# Nanobody mutations at a helical face of a cyanobacterial dehydratase

The nanobody covered a mostly helical patch on 4a-hydroxytetrahydrobiopterin dehydratase from Cyanophyceae. Two helices and nearby loops formed this surface, which mixed acidic, small polar and hydrophobic side chains. All structures and outcomes described here came from a structural model, so they are plausible predictions that no experiment has checked.

Target sequence: MVLANKANSSPEDIGANLTPDEIKDSLGVLTGWDLVDGHHLHKAWTFQDFSSALDWVSHAGAICEKQGHHADFKLGWGYAEAITYTHQSEGLTRADIALATELDSIEGVDMS

Starting nanobody, numbered sequentially along the chain: EVQLVESGGGLVQAGGSLRLSCVASGIDLSLNIMAWYRQPPGNERDWVATIFRKYKTYADSVKGRFTVSRDNAKNTLYLQMNSLEPEDTATYYCWDYGHKIWGQGTLVTVSS

Predicted starting complex, target first:
């Protein structure tokens, strides 16, 4: 009931679902994110080992908490994946683009 | 008892530099996700930067001008601030995500 309150999200703060043109424009400036089924964004990163991936996911989790918008993560030896969409609207909103953008901005990934 | 103590603030002219410190006691900074926030006069606290292990993320407004770092031997978090602007005027706080505690803040005033 108050999922959005802990995350500082609300329908009005999230905005409307992005149009196909808006999604296309956003994907043009994001790096390595794929649109899946017209529904969510997905990206994977590679790392040298398991601890590097785990640490990255921990840092990415703090970003999610700060933004009040959360991705699903998968990780294993040498990789991590992020999946983001707006559950309340069953699609993509500005919040997904903001999150994807900040996850791309994490420094330290390319030092492998 | 966990404490975070910020220092290094002061008055500086636009274009100048300052280095802020946050000394931690009762915790090991190297094991925690740490952040810098700032509160401009009359405004809410704004996120500035986050660091965990080798990973760092910056707010767009400070990217390229500020660098977060830490010295594990001194259990100290740093914020190097270059090319300061009047808009950087704020009380700066360090934040420990793991224990959810703030320091008491250090004031930075940037004059034109």
């Amino acid at each position: 009931m108050v999922l959005a309150n802990k995350a500082n999200s609300s329908p009005e703060d999230i905005g409307a679902n992005l149009t196909p043109d808006e999604i296309k424009d956003s994907l043009g400036v994001l790096t390595g994110w794929d649109l899946v089924d017209g529904h969510h964004l997905h990206k994977a990163w590679t790392f040298q080992d398991f601890s590097s991936a785990l640490d990255w996911v921990s840092h990415a989790g703090a970003i999610c908490e700060k933004q009040g918008h959360h991705a699903d993560f998968k990780l294993g030896w040498g990789y991590a994946e992020a999946i983001t969409y707006t559950h309340q609207s069953e699609g993509l909103t500005r919040a997904d683009i903001a999150l994807a953008t900040e996850l791309d901005s994490i420094e330290g990934v390319d030092m492998s | 008892e966990v404490q975070l103590v910020e220092s290094g603030g002061g008055l500086v002219q636009a274009g100048g530099s300052l280095r802020l410190s946050c000394v931690a006691s009762g915790i090991d900074l190297s094991l925690n996700i740490m952040a810098w926030y700032r509160q401009p006069p009359g405004n809410e606290r704004d996120w500035v930067a986050t660091i965990f292990r080798k990973y760092k993320t910056y707010a767009d407004s400070v990217k390229g001008r500020f660098t977060v770092s830490r010295d594990n031997a001194k259990n100290t978090l740093y914020l190097q601030m270059n090319s300061l602007e009047p808009e950087d005027t704020a009380t700066y706080y360090c934040w420990d995500y793991g224990h959810k505690i703030w320091g008491q803040g250090t004031l930075v005033t940037v004059s034109s």

CDR2 made most of the starting contacts. Binder Tyr55 sat among target Phe47, Asp55, Trp56, His59, Ile106, Gly108 and Val109, while binder Arg53 formed a salt bridge with target Asp55. From CDR1 and CDR3, Ile33 and Tyr97 met at target Ala62. This design served as the first lead, and mutation names always refer to the binder.

## Lys56Arg + Tyr97Phe

This variant was more likely to bind than the starting design, by the model, and became the current lead. CDR2 position 56 kept its backbone-to-backbone hydrogen bond with target Glu107, along with its positive charge. In CDR3, Phe97 rested on target Ala62 as tyrosine had, suggesting that the hydroxyl was dispensable. The unchanged contacts did not explain the gain.

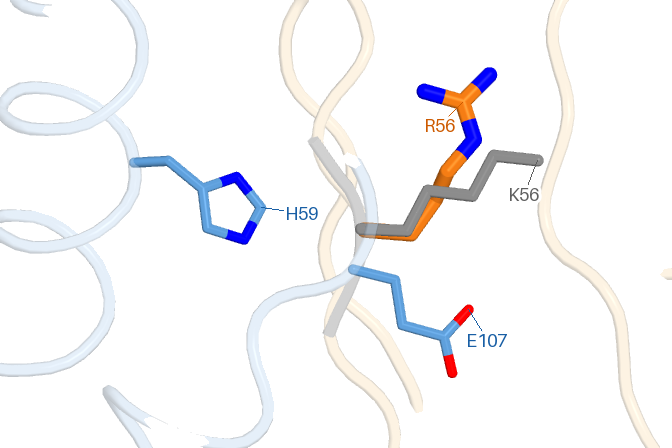
Lys56Arg is shown near target His59 and Glu107, with the old side chain gray, the new one orange and target residues blue. In every panel, a dashed line is a polar contact in that particular model; the text goes by what most predictions agree on, which may be fewer bonds.

## Tyr55Phe + Thr57Asn + His99Asn

By the score, this variant was superior to the current lead, so all three mutations were carried forward. Binder Phe55 kept the tyrosine's packing partners but lost its hydrogen bond to the backbone of target Ser52. Binder Lys54 also lost a hydrogen bond to that serine.

Thr57 in the binder had hydrogen-bonded to target His59 and leaned on Ile63 and Glu102. Asparagine bonded to both His59 and Glu102 and lay against target Ile106. Its amide reaches farther than a threonine hydroxyl, which may have suited it to bridging the two helices. CDR3 position 99 made no lasting contact in either form, and no single mutation could be credited.

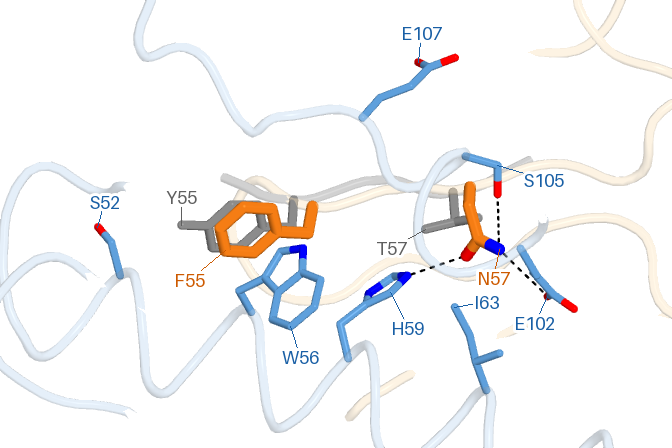
Tyr55Phe + Thr57Asn is shown with target Ser52, Trp56, His59, Ile63, Glu102, Ser105 and Glu107.

## Phe52Ser + Arg53Tyr + Phe55Asp

The model rated this variant far less likely to bind than the current lead and could not place it reliably, so any explanation rests on the lead's contacts. Binder Phe52 had covered target Asp55, Ser58 and His59, an area too broad for serine. Tyrosine could not replace the salt bridge of binder Arg53. Phe55Asp put a charge into a largely hydrophobic pocket, where shedding water would probably be costly.

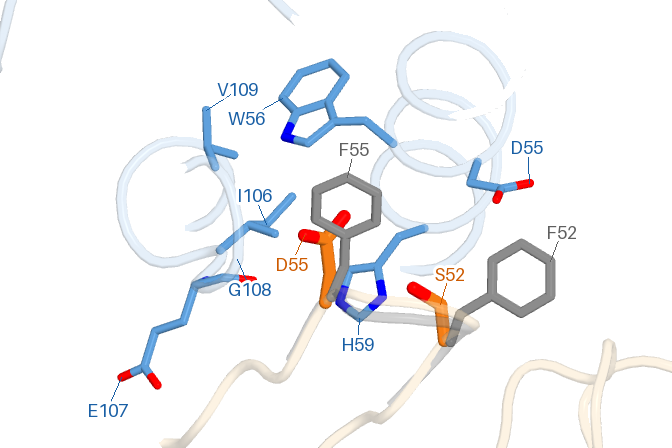
Phe55Asp + Phe52Ser is overlaid on the lead's pose near target Asp55, Trp56, His59 and Ile106.

## Phe55Pro + Tyr58Phe

This pair scored as far inferior, and the current lead stayed. No dependable binding pose emerged. Proline removed the aromatic ring from the pocket and restricted the backbone, possibly distorting CDR2. Binder Tyr58 had lain against target Glu107, and losing its hydroxyl looked milder, although that was not tested alone.

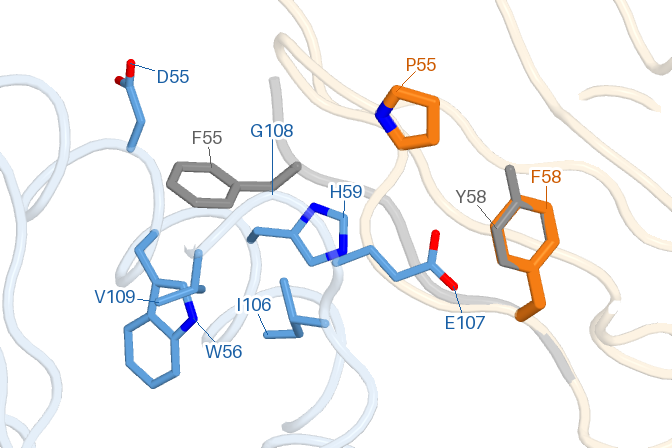
Phe55Pro + Tyr58Phe is placed on the lead's pose beside target Trp56, His59, Ile106 and Glu107.

## Ile33Leu + Ile51Leu + Arg53Thr

Binding became much less likely with these mutations, by the model, which left the variant's placement uncertain. Binder Ile33 had touched target Ser58 and Ala62, whereas binder Ile51 had only grazed target His59. Threonine at 53 removed the charge paired with target Asp55, a plausible cost. The leucines may also have mattered, since they branch differently from isoleucine.

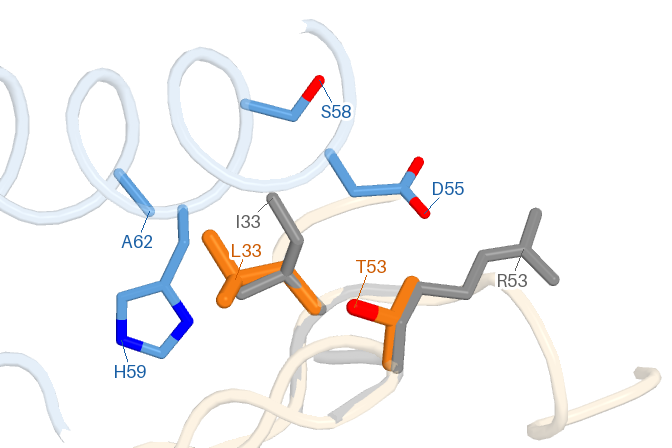
Ile33Leu + Arg53Thr is superimposed on the lead's pose with target Asp55, Ser58, His59 and Ala62.

## Phe52Lys + Phe55Asp + Trp95Val

The result was far inferior to the current lead by the score, with no trustworthy pose. Both CDR2 phenylalanines, which had shared target Asp55 and His59 as partners, became charged residues. Lysine might in principle pair with that aspartate, but any such benefit apparently fell short. Binder Trp95 in CDR3 had no persistent target contact, though shrinking it could have disturbed the nanobody's own packing.

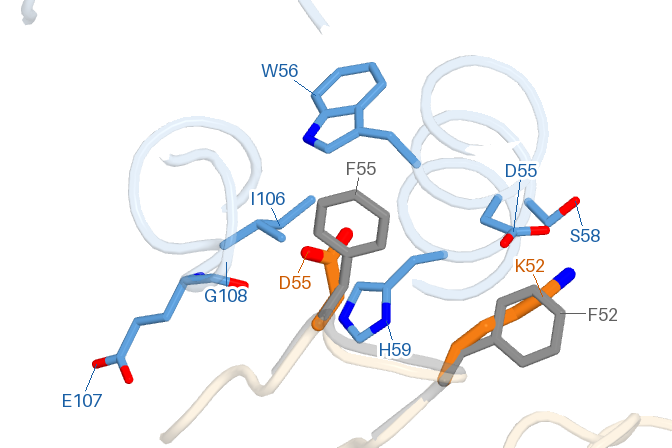
Phe55Asp + Phe52Lys is overlaid on the lead's pose near target Asp55, Trp56, Ser58 and His59.

## Ile33Arg + Phe55Leu + Asn57Asp

By the model, this variant was much less likely to bind, and its position on the target was unresolved. Leucine kept binder position 55 hydrophobic but lacked the ring's broad, flat face. Aspartate at 57 could not donate hydrogen bonds as the amide could, and probably repelled target Glu102. Arginine at 33 brought a long, charged chain to a compact contact with target Ser58 and Ala62.

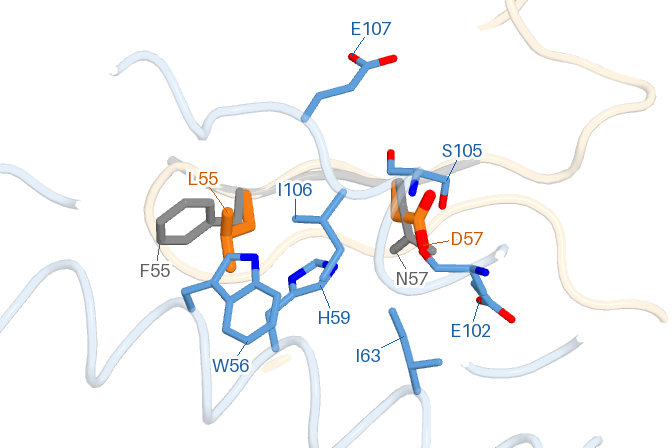
Phe55Leu + Asn57Asp is set on the lead's pose among target Trp56, His59, Glu102 and Ile106.

## Asp28Thr + Arg56Lys + Asn57Thr

The score marked this variant as inferior, and it was dropped. CDR1 position 28 had no stable target contact before or after, and binder Lys56 retained the backbone bond to target Glu107. Restoring binder Thr57 preserved the hydrogen bond to target His59 but lost the one to Glu102, and its packing moved from Ile106 to Ile63 and Glu102. That lost bond was a reasonable suspect, though not an isolated one.

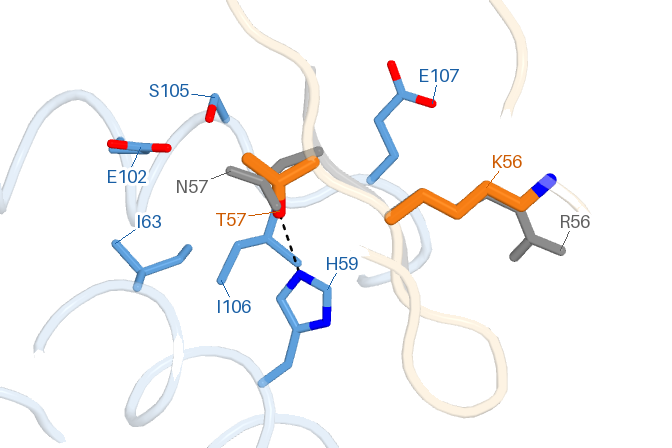
Asn57Thr + Arg56Lys appears with target His59, Ile63, Glu102, Ile106 and Glu107.

## Phe52Met + Arg56Thr + Asn57Gly

These mutations made binding far less likely, according to the model, and yielded no convincing complex. Glycine removed the side chain that had linked target His59 and Glu102, and it may have loosened CDR2. Methionine replaced a rigid ring on the helix with a flexible chain. Position 56 had bonded through its backbone, whose shape a branched threonine could have altered.

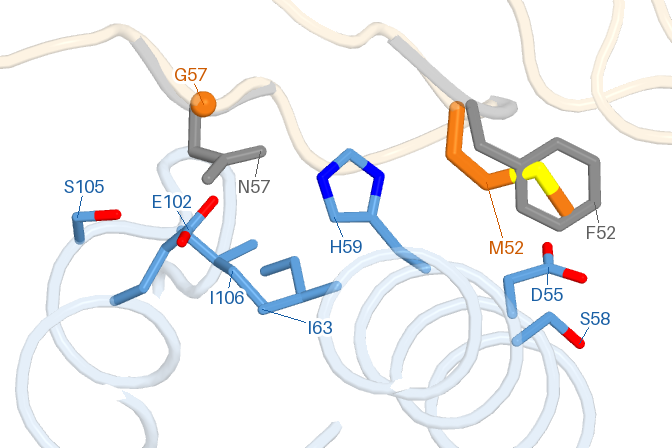
Phe52Met + Asn57Gly is laid over the lead's pose beside target Asp55, Ser58, His59 and Glu102.

## Phe55Tyr + Asn57Thr

This double reversion was inferior to the current lead by the score. Binder Tyr55 and Lys54 regained their hydrogen bonds to target Ser52, and the ring kept its neighbours. Binder Thr57 bonded to target His59 and touched Ile63, giving up the asparagine's contacts with Glu102 and Ile106. The comparison favored Phe55 and Asn57 as a pair, and suggested that adding hydrogen bonds in one place need not repay a loss in another.

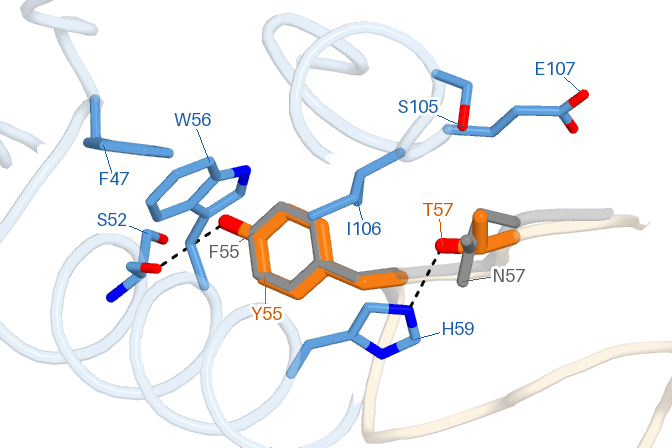
Phe55Tyr + Asn57Thr is shown with target Phe47, Ser52, Trp56, His59 and Ile106.

## Ile51Leu + Arg53Lys + Phe55Gly

The model judged this variant far less likely to bind and gave it no reliable pose. Glycine at 55 would have left the pocket around target Trp56 and Ile106 empty, probably the largest cost. Lysine kept the charge that had faced target Asp55 but lacked arginine's forked hydrogen-bonding group. Binder Ile51 had made only marginal contact.

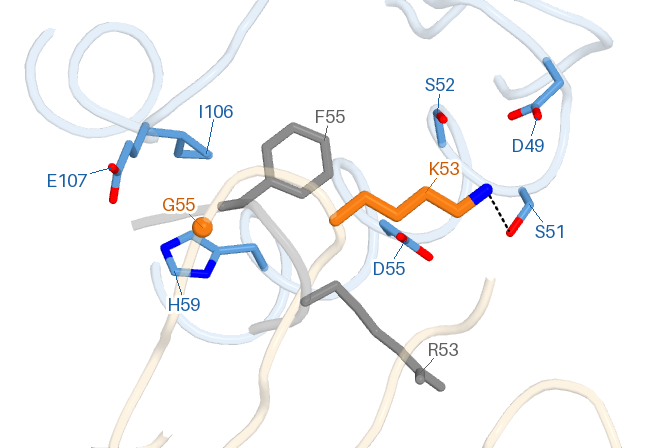
Phe55Gly + Arg53Lys is drawn with target Asp49, Ser52, Asp55, His59 and Ile106.

## Ile51Val + Phe52Tyr + Phe55Glu

Far inferior by the score, this variant was discarded, and its pose remained uncertain. Glutamate at 55 would have brought negative charge among hydrophobic residues and close to target Asp55. The added hydroxyl at binder position 52 and the shorter side chain at 51 were subtler changes near target His59, with effects that could not be separated.

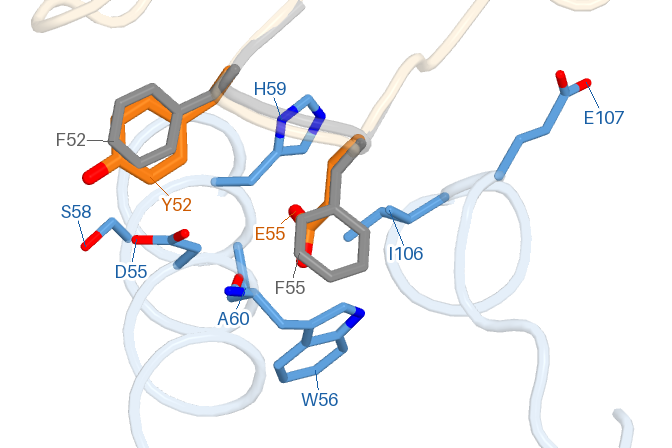
Phe55Glu + Phe52Tyr is superimposed on the lead's pose near target Asp55, Trp56, Ser58 and His59.

## Ile33Leu + Ile51Leu + Phe52Ile

This set was much less likely to bind than the current lead, by the model, and had no credible placement. All three positions stayed hydrophobic, and binder Arg53 and Phe55 were untouched. The result suggested that shape mattered along the target helix from Asp55 to Ala62, or within the binder loops facing it. It also cautioned against blaming Arg53Thr alone in the earlier variant with the same two leucines.

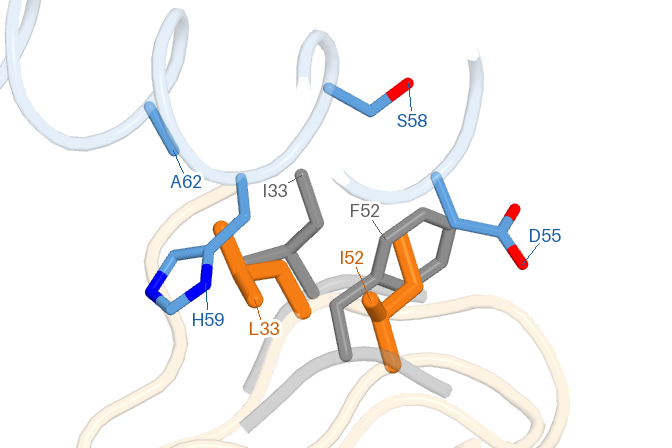
Phe52Ile + Ile33Leu appears beside target Asp55, Ser58, His59 and Ala62.

## Phe52Glu + Arg53Lys + Phe55Tyr

The score rated this combination far inferior, and no firm pose was found. Tyrosine at 55 had fitted the pocket in earlier designs, so suspicion fell more on the other mutations. Glutamate at 52 exchanged a ring lying against target Asp55 for a like charge, and lysine at 53 may have reproduced the salt bridge poorly.

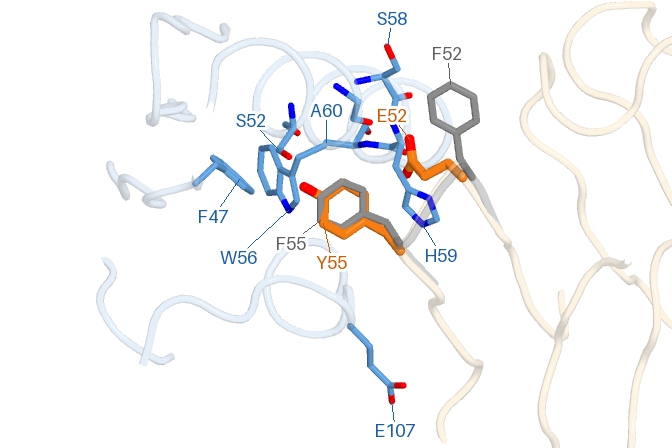
Phe55Tyr + Phe52Glu is overlaid on the lead's pose with target Phe47, Ser52, Asp55, Trp56 and His59.

## Leu31Ser + Asn32His + Phe97Trp

By the model, this variant was more likely to bind, and it became the current lead with all three mutations. Binder Phe97 had touched only target Ala62, whereas tryptophan also reached Glu65 and Lys66. Its larger ring system could plausibly lie along the carbon stems of those charged side chains. CDR1 positions 31 and 32 made no sustained contact before or after, although indirect contributions remained possible.

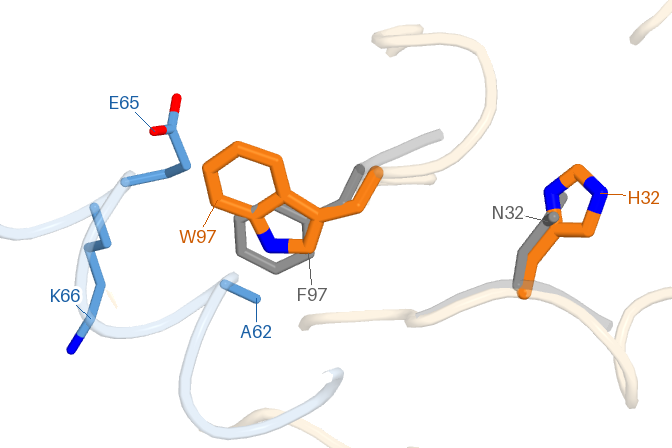
Phe97Trp + Asn32His is shown with target Ala62, Glu65 and Lys66.

## Ile33Trp + Arg56Met

Compared with the current lead, this pair was far inferior by the score, and the model could not settle on a pose. Tryptophan was probably too bulky for the spot that binder Ile33 had filled against target Ser58 and Ala62. Methionine could in principle keep the backbone bond to target Glu107, but it removed a positive charge near an acidic surface.

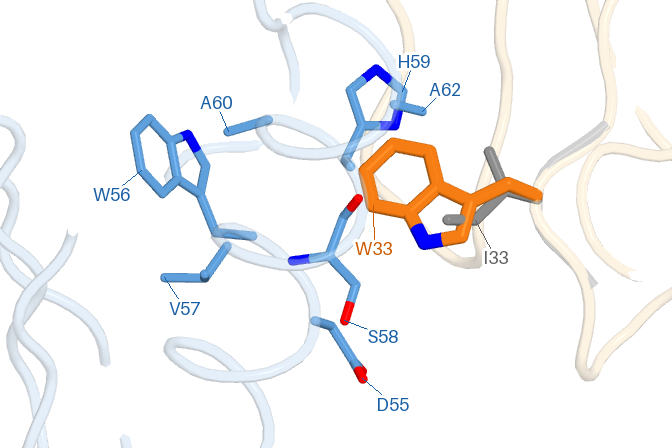
Ile33Trp is placed on the lead's pose near target Asp55, Ser58, His59 and Ala62.

## The final design and what the predictions favor

The best design came from Leu31Ser + Asn32His + Phe97Trp and also carried Tyr55Phe + Lys56Arg + Thr57Asn + His99Asn. It was far superior to the start by the score, with a confidently predicted interface.

Final sequence: EVQLVESGGGLVQAGGSLRLSCVASGIDLSSHIMAWYRQPPGNERDWVATIFRKFRNYADSVKGRFTVSRDNAKNTLYLQMNSLEPEDTATYYCWDWGNKIWGQGTLVTVSS

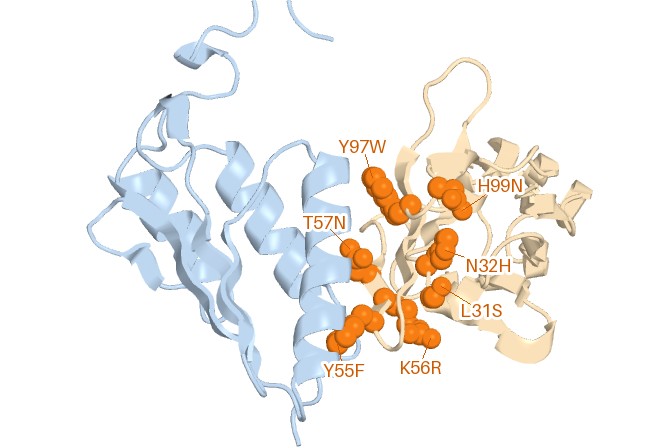
The whole final complex is shown with the target pale blue, the binder pale orange and side chains that differ from the start as orange spheres.

The predictions favored an interface built around CDR2. Binder position 55 called for an aromatic ring in the pocket by target Trp56 and Ile106, best as phenylalanine paired with Asn57, which in the final complex hydrogen-bonded to target His59, Glu102 and Ser105. Binder Phe52 covered the helix, Arg53 paired with target Asp55, and Arg56 held target Glu107 through the backbone.

Around that core, the favored binder had a compact Ile33 and a broad Trp97 near target Ala62, supported by its own Trp47, Thr50 and Tyr58. The model disfavored variants with a non-aromatic residue at 55, aspartate or glycine at 57, or any tested replacement at 33, 51, 52 or 53, even a conservative one. Because mutations always came in groups, each of these single-position preferences remains an inference.